How does a small protein grip a surface made largely of short side chains? On this target, a TetR family transcriptional regulator from Streptomyces, the site is a helical patch of alanines bordered by aromatic and charged residues. A binder must cover nonpolar surface while leaving those charges with water or a partner.

Target sequence: MNGDSACTAEGLLRRHDEVIRQHDNPLLRSARSGRVEQTHLLRMVQADLWCMEAETVAYAVLLARFPNGPAGDLFAELNSTLRTLRPRLDTCARALGPLSGEASAFPEDDGAFAFAFPAAVSWMSLHAERAAAALALRSDFAIYARECRELVHTLADTATPVPEAFRDYYDMPAPVKLLDLAAATVEDGLRHGDAPGRADSTTRLLVSGLDGFWRFAAGLRPSSAAGSAPAPAPAPEGSRTCA

Starting minibinder, 72 residues: DKDEKMFEMYHELFRNDYSIEEIEKKVSDFGDDVFANHFEPSDGMSLEEQKQFAKDMEGLIKIALDFYRKHK

Backbone model:
Amino acid sequence: MNGDSACTAEGLLRRHDEVIRQHDNPLLRSARSGRVEQTHLLRMVQADLWCMEAETVAYAVLLARFPNGPAGDLFAELNSTLRTLRPRLDTCARALGPLSGEASAFPEDDGAFAFAFPAAVSWMSLHAERAAAALALRSDFAIYARECRELVHTLADTATPVPEAFRDYYDMPAPVKLLDLAAATVEDGLRHGDAPGRADSTTRLLVSGLDGFWRFAAGLRPSSAAGSAPAPAPAPEGSRTCA
Amino acid sequence: DKDEKMFEMYHELFRNDYSIEEIEKKVSDFGDDVFANHFEPSDGMSLEEQKQFAKDMEGLIKIALDFYRKHK
């Protein structure tokens, strides 16, 4: 192993492979307990539409910022992929039925979870170095594809009615080509002097947004006013509250 | 835990109609908290990079608020 950097691409990728493997998904937990209903599928698809809206712009911005080399290949491939996926996601949304009453109110009560990923990917597109963006997206793609497939397979063993369009969309194979392009882009960015620590922190931020997506899909709500269950949040030492 | 603080900040900003001055203070205070509770030093970040990450989080929060306002 060369000693040109304190944190190599290989080391970063290995560290984040562990994070990917350990990822926990509240919707998947609900599915395994037989507690997923049609409204959870509706929430998931709606959140994916909001994510895709942000991603479509974000990957175009990243392509414009990093048009050459493996970064250009990665971000162009992502834009092409989204164009293929959008009509299938629309079909999925139609199969589940239109959003109505309670569903149309989701952003006002649940926006903190629903918009976390759209915000994170948008911020990343504007501010992240190519290695940071690629590492973050590699973790996102790996987690998302695996957990979508696991969800579909888990639901197949339950009584939950799942439209064929939903199963077709979310029974995702591992996105090997995108993962390989992302790994190559991490390596290339580090060779260009990108900061490995910023790649690590950007990835944690984007995965936190993905966690918001899964929490929203699971019907979880952020702590609300007087009725909120006390989060099992650790007691913060000192005055760290944002009041 | 750290994810929970981020979601709590989004929730607070989305549900309240804070003035511009109040938003700036809350975002700055959150950035200070992120710096004080930064990722562990073994994350490969220098002190200056950790400071920059906290400033980046402040920018993220403002983008999140803009996205929420667009879709509320």

All structures and binding effects here are computed predictions, and experiments might show something different.

What does Y10→W + R15→N do to the starting design, our first baseline? In binder helix 1, Y10 rests on target A112 and A116, while R15 grazes target S224. Predicted binding is far weaker, and no reliable pose emerges. Tryptophan may be too bulky against the alanines, but this candidate cannot separate the two swaps.

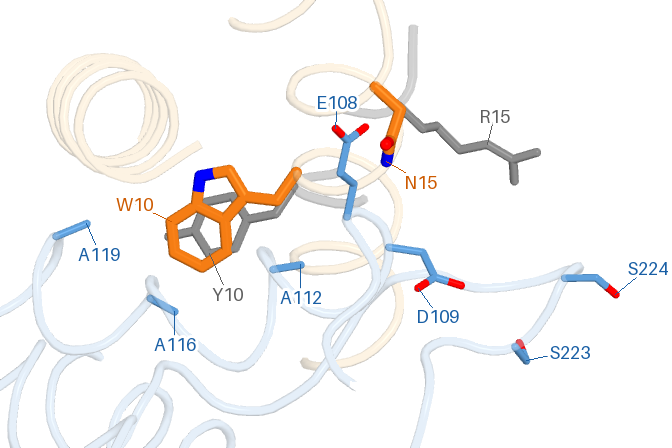
Y10→W + R15→N near target A112, A116 and S224, with old side chains gray, new ones orange and target residues blue. In every panel, a dashed line is a polar contact in that particular model; the discussion ignores those that don't recur across predictions.

How does F39→P fare? This binder loop phenylalanine only brushes target R204. The candidate is inferior by the score. Proline makes no lasting contact, and the binder shifts, taking M45 off target G197 and M57 off target L205. Proline's restricted backbone may reshape the loop.

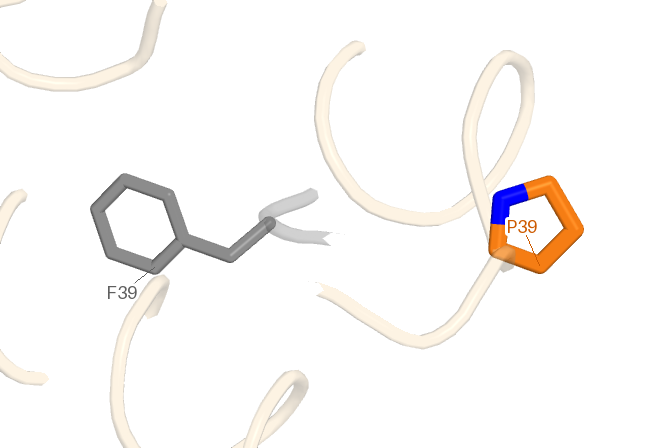
F39→P, with the old binder laid onto the new pose and no target residue close enough to draw.

What happens with D3→F + F7→D in helix 1? Binder D3 hydrogen-bonds to target S208 near the like-charged D211, and binder F7 lies against target F113, A116, G212 and R215. Predicted binding is much weaker, with no dependable placement of the binder. Putting a charge where a well-packed ring sits is a plausible cause, though both swaps could contribute.

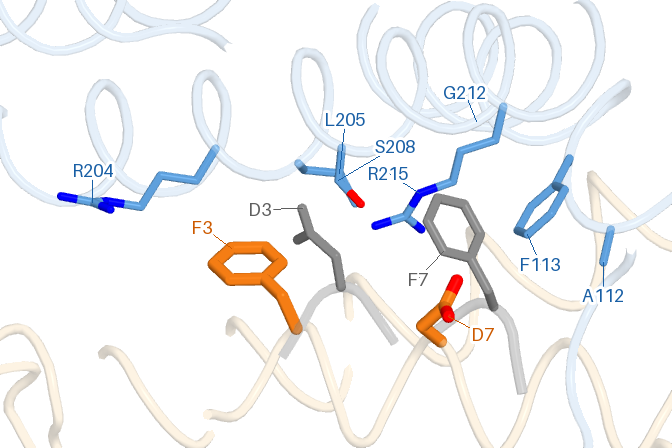
D3→F + F7→D beside target F113, S208, G212 and R215.

Does E12→F + G44→S change the picture? Binder E12, in helix 1, has no steady partner, and loop residue G44 just reaches target G197. Predicted binding is weaker. F12 meets target P230 and binder I63 gains target S122, but the shifted pose loses the packing of binder M45 and M57. The gains seem not to repay the losses.

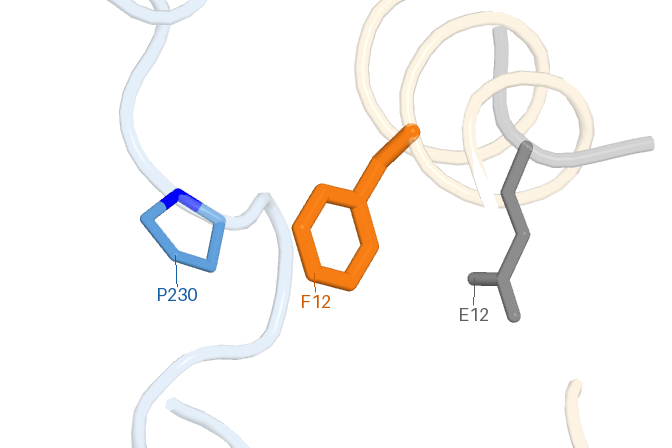
E12→F near target P230, with the old binder laid onto the new pose.

What follows from E49→Y + Y68→N in helix 3? Binder E49 skims target A195, while Y68 leans on target F115. This candidate is far inferior by the score, and its pose is uncertain. Asparagine cannot supply tyrosine's aromatic surface, which may matter, although the swap at 49 could share the blame.

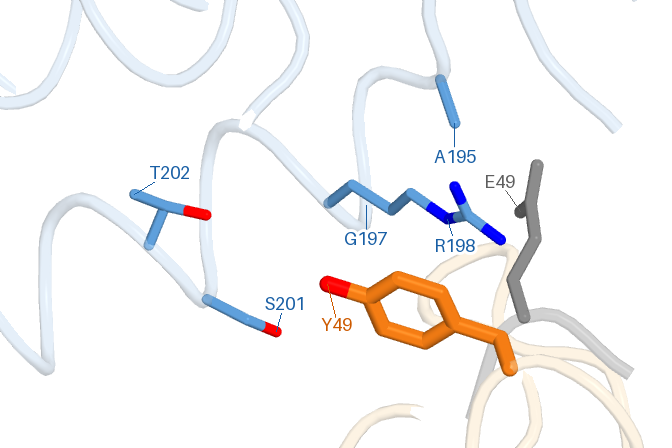
E49→Y near target A195, R198 and S201.

How about G44→Y + D56→I? Binder G44 lightly touches target G197. Binder D56, in helix 3, meets target W123 through packing and a backbone hydrogen bond, and forms a salt bridge with target R198. Predicted binding is far weaker, and no trustworthy pose results. Removing the charge pair, crowding the loop, or both could be responsible.

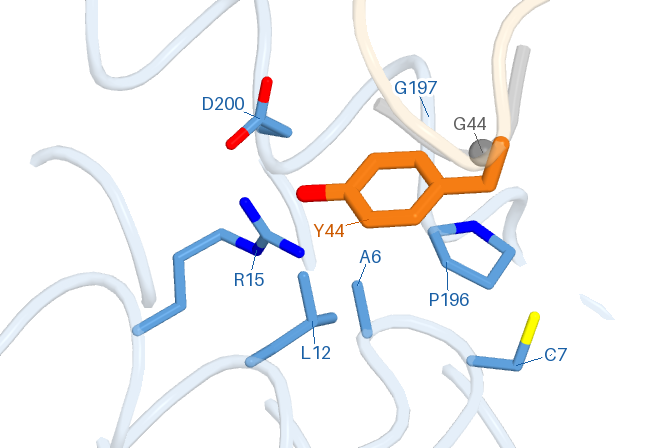
G44→Y near target P196, G197 and D200.

Does N37→D matter? This residue in binder helix 2 has no regular contact with the target. By the score the candidate is far inferior, and the binder cannot be placed with confidence. The swap adds a negative charge with little change in shape, but the contacts do not explain the result.

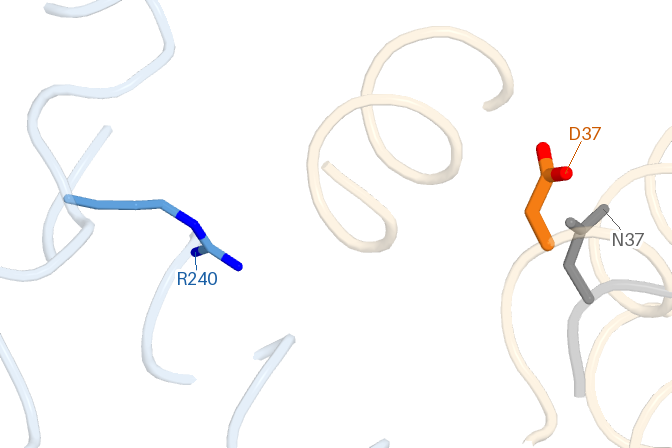
N37→D with target R240.

What comes of D33→Q + L60→I? Binder D33, in helix 2, has no steady target partner, whereas L60, in helix 3, covers target A119, A120 and W123. Predicted binding is stronger, and this candidate becomes the baseline. I60 keeps those partners and adds target L205, while Q33 stays unengaged. The pose shifts, bringing binder Q52 onto target R198 and I63 onto target S122, at the cost of binder M45's contact with target G197 and binder D56's backbone hydrogen bond. Isoleucine's branching may suit this nonpolar patch, but neither swap is tested alone.

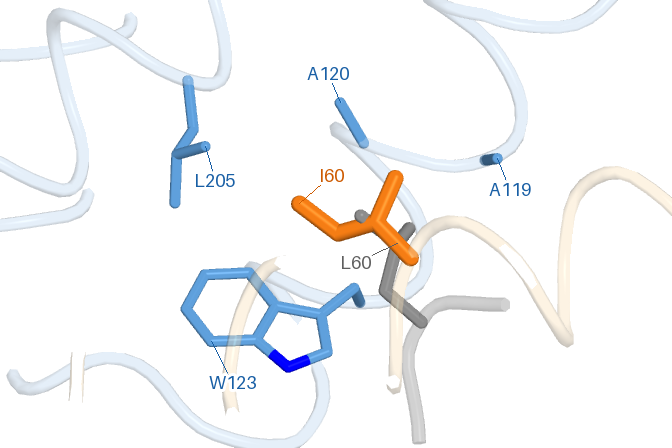
L60→I among target A119, A120, W123 and L205.

What does D3→F do by itself? Binder D3 touches and hydrogen-bonds to target S208, close to the negative charge of target D211. Predicted binding is much stronger, so the swap joins the baseline. F3 lies against target R204, L205 and S208. In the adjusted pose, binder H11, F14 and R15 engage target D110, while H11 leaves target D109 and Q52 leaves target R198. The ring probably helps by replacing charge repulsion with packing. This also points to F7→D as the likely liability in the earlier pair.

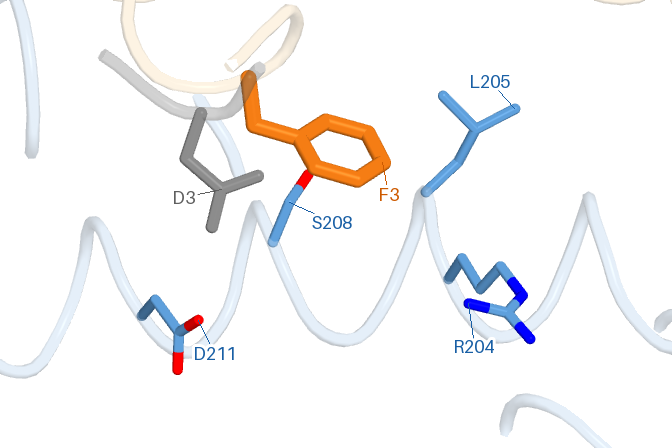
D3→F beside target R204, L205, S208 and D211.

Where does R15→N + Q33→D lead? Binder R15 now rests on target D110, and binder Q33 still has no steady partner. The candidate is superior by the score and becomes the baseline, with position 33 back to its starting residue. N15 both touches and hydrogen-bonds to target D110, D33 remains unengaged, and binder M45 and F53 gain target R204. The short amide may suit the carboxylate, though its share is not isolated. Its acceptance here casts suspicion on Y10→W in the first candidate.

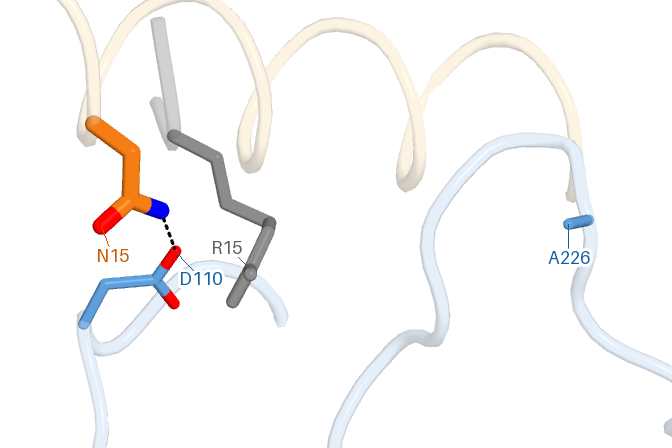
R15→N near target D110 and A226.

How does the design respond to F53→V? In binder helix 3, F53 spans target S201, R204 and L205. Predicted binding is about the same, and the baseline keeps F53. Valine only grazes target S201, and binder M45 leaves target R204, but binder M57 reaches target L205. That neighbor may compensate for the missing ring.

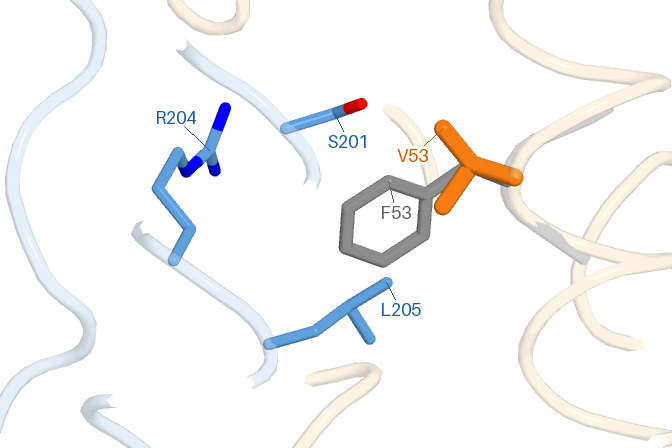
F53→V beside target S201, R204 and L205.

What is the effect of S42→D? This binder loop serine makes only glancing contact with target G238. Predicted binding becomes far weaker. D42 finds no steady partner, and the pose shifts. Binder F7 and H11 gain some packing, but binder F3 loses target S208, E4 its salt bridge to target R215, and H11 its hydrogen bond to target D110. A second negative charge beside binder D43 may disturb the loop and, through it, the seating of helix 1.

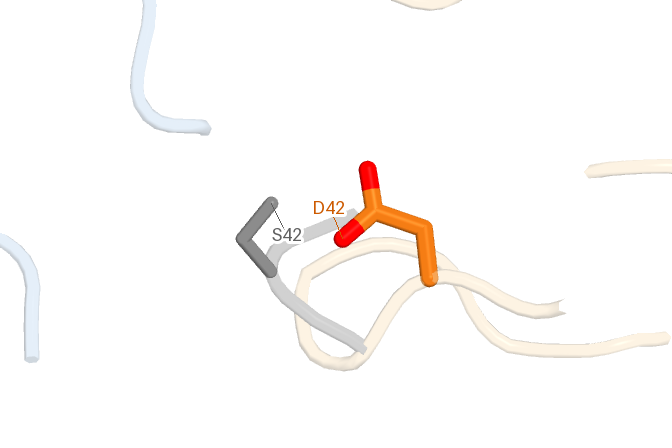
S42→D, with the old binder laid onto the new pose and no target residue within drawing range.

What do I60→W + I63→F bring to helix 3? Binder I60 contacts target A119, A120, W123 and L205, and binder I63 contacts target A119, S122 and W123. The pair is inferior by the score. F63 adds target L126, but W60 retains only target A120 and L205, and binder F7, F14 and F53 lose some packing. The larger rings may prevent the helices from settling closely.

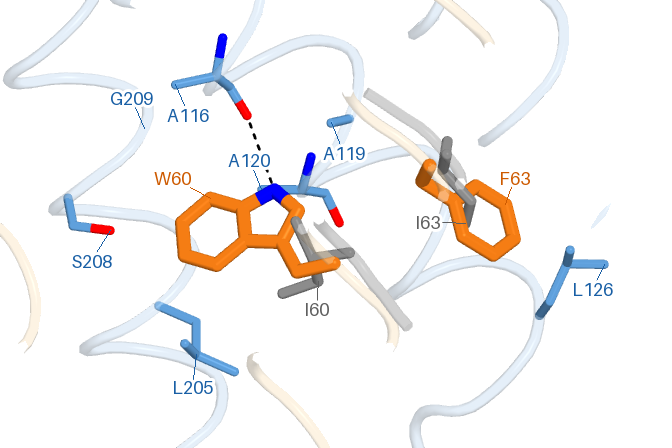
I60→W + I63→F near target A119, A120, L126 and L205.

And I60→Y? Binder I60 again starts against target A119, A120, W123 and L205. Predicted binding is much weaker. Tyrosine keeps these partners and adds a hydrogen bond to the backbone of target A116, yet the binder moves. Its loop and helix 3 gain contacts, while F7 leaves target R215, F14 leaves target D110, and N15 loses its hydrogen bond there. A ring at 60 seems to fit only at the expense of helix 1.

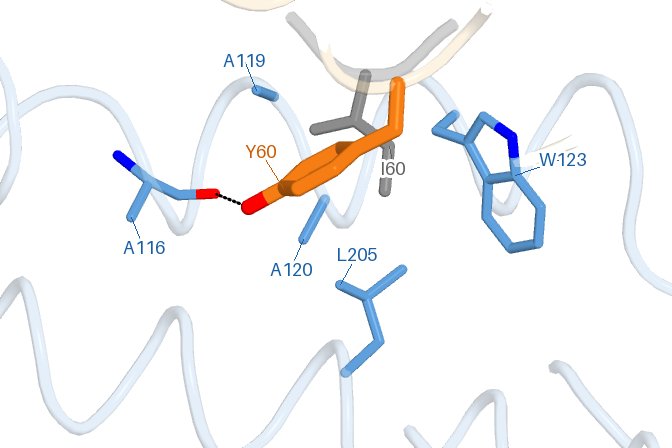
I60→Y among target A116, A119, A120, W123 and L205.

How does E4→D + Y10→I compare? In helix 1, binder E4 forms a salt bridge with target R215, and Y10 covers target A112 and A116. The candidate is roughly level by the score, so the baseline stands. D4 preserves the bridge, and I10 keeps only target A112. As the pose shifts, binder H11, F14 and N15 give up contacts with target D110, while H11 gains target D109 and D56 gains target L205. These exchanges may cancel out.

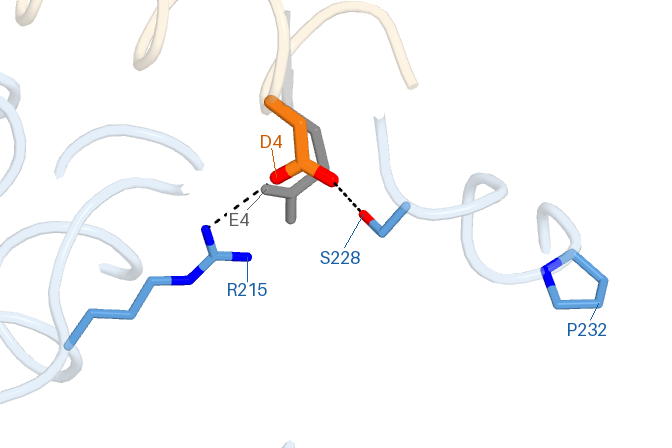
E4→D near target R215, S228 and P232.

The best design overall carries D3→F + R15→N + L60→I. Its predicted binding is far stronger than that of the start, and its interface is modelled with confidence.

Final sequence: DKFEKMFEMYHELFNNDYSIEEIEKKVSDFGDDVFANHFEPSDGMSLEEQKQFAKDMEGIIKIALDFYRKHK

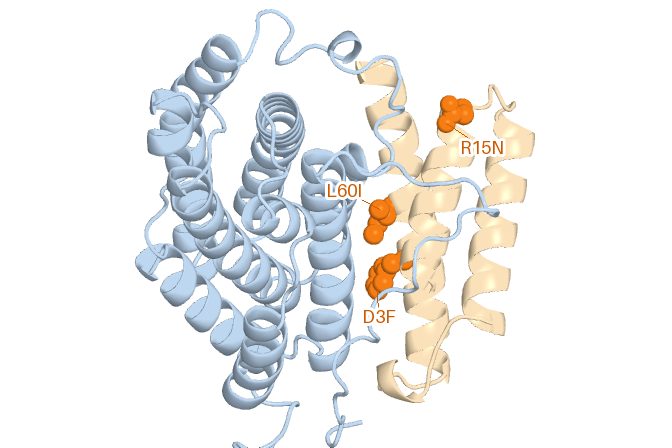
The final complex, with the target pale blue, the binder pale orange, and the side chains from D3→F + R15→N + L60→I as orange spheres.

The predictions favor a binder that lays nonpolar side chains from helices 1 and 3 across the site. On helix 1, that means phenylalanine rather than aspartate at 3, a ring at 7, F14 against target G111 and A112, and probably a residue no larger than tyrosine at 10. On helix 3, they favor compact aliphatic residues at 60 and probably 63, by target A119 and W123, with the rings of binder F67, Y68 and H71 around target F115. Binder position 53 tolerates a smaller hydrophobic residue.

Polar partners complete the favored interface: an acid at binder 4 for target R215, binder H11 and N15 for target D110, binder D43 and D56 for target R204 and R198 respectively, and binder K70 for target E53. The predictions argue against aromatic bulk at binder position 60, proline at 39, and aspartate at 37 or 42, even though those last positions scarcely meet the target. Less certainly, since the swaps come in pairs, they also discourage removing binder F7, D56 or Y68, or replacing binder G44.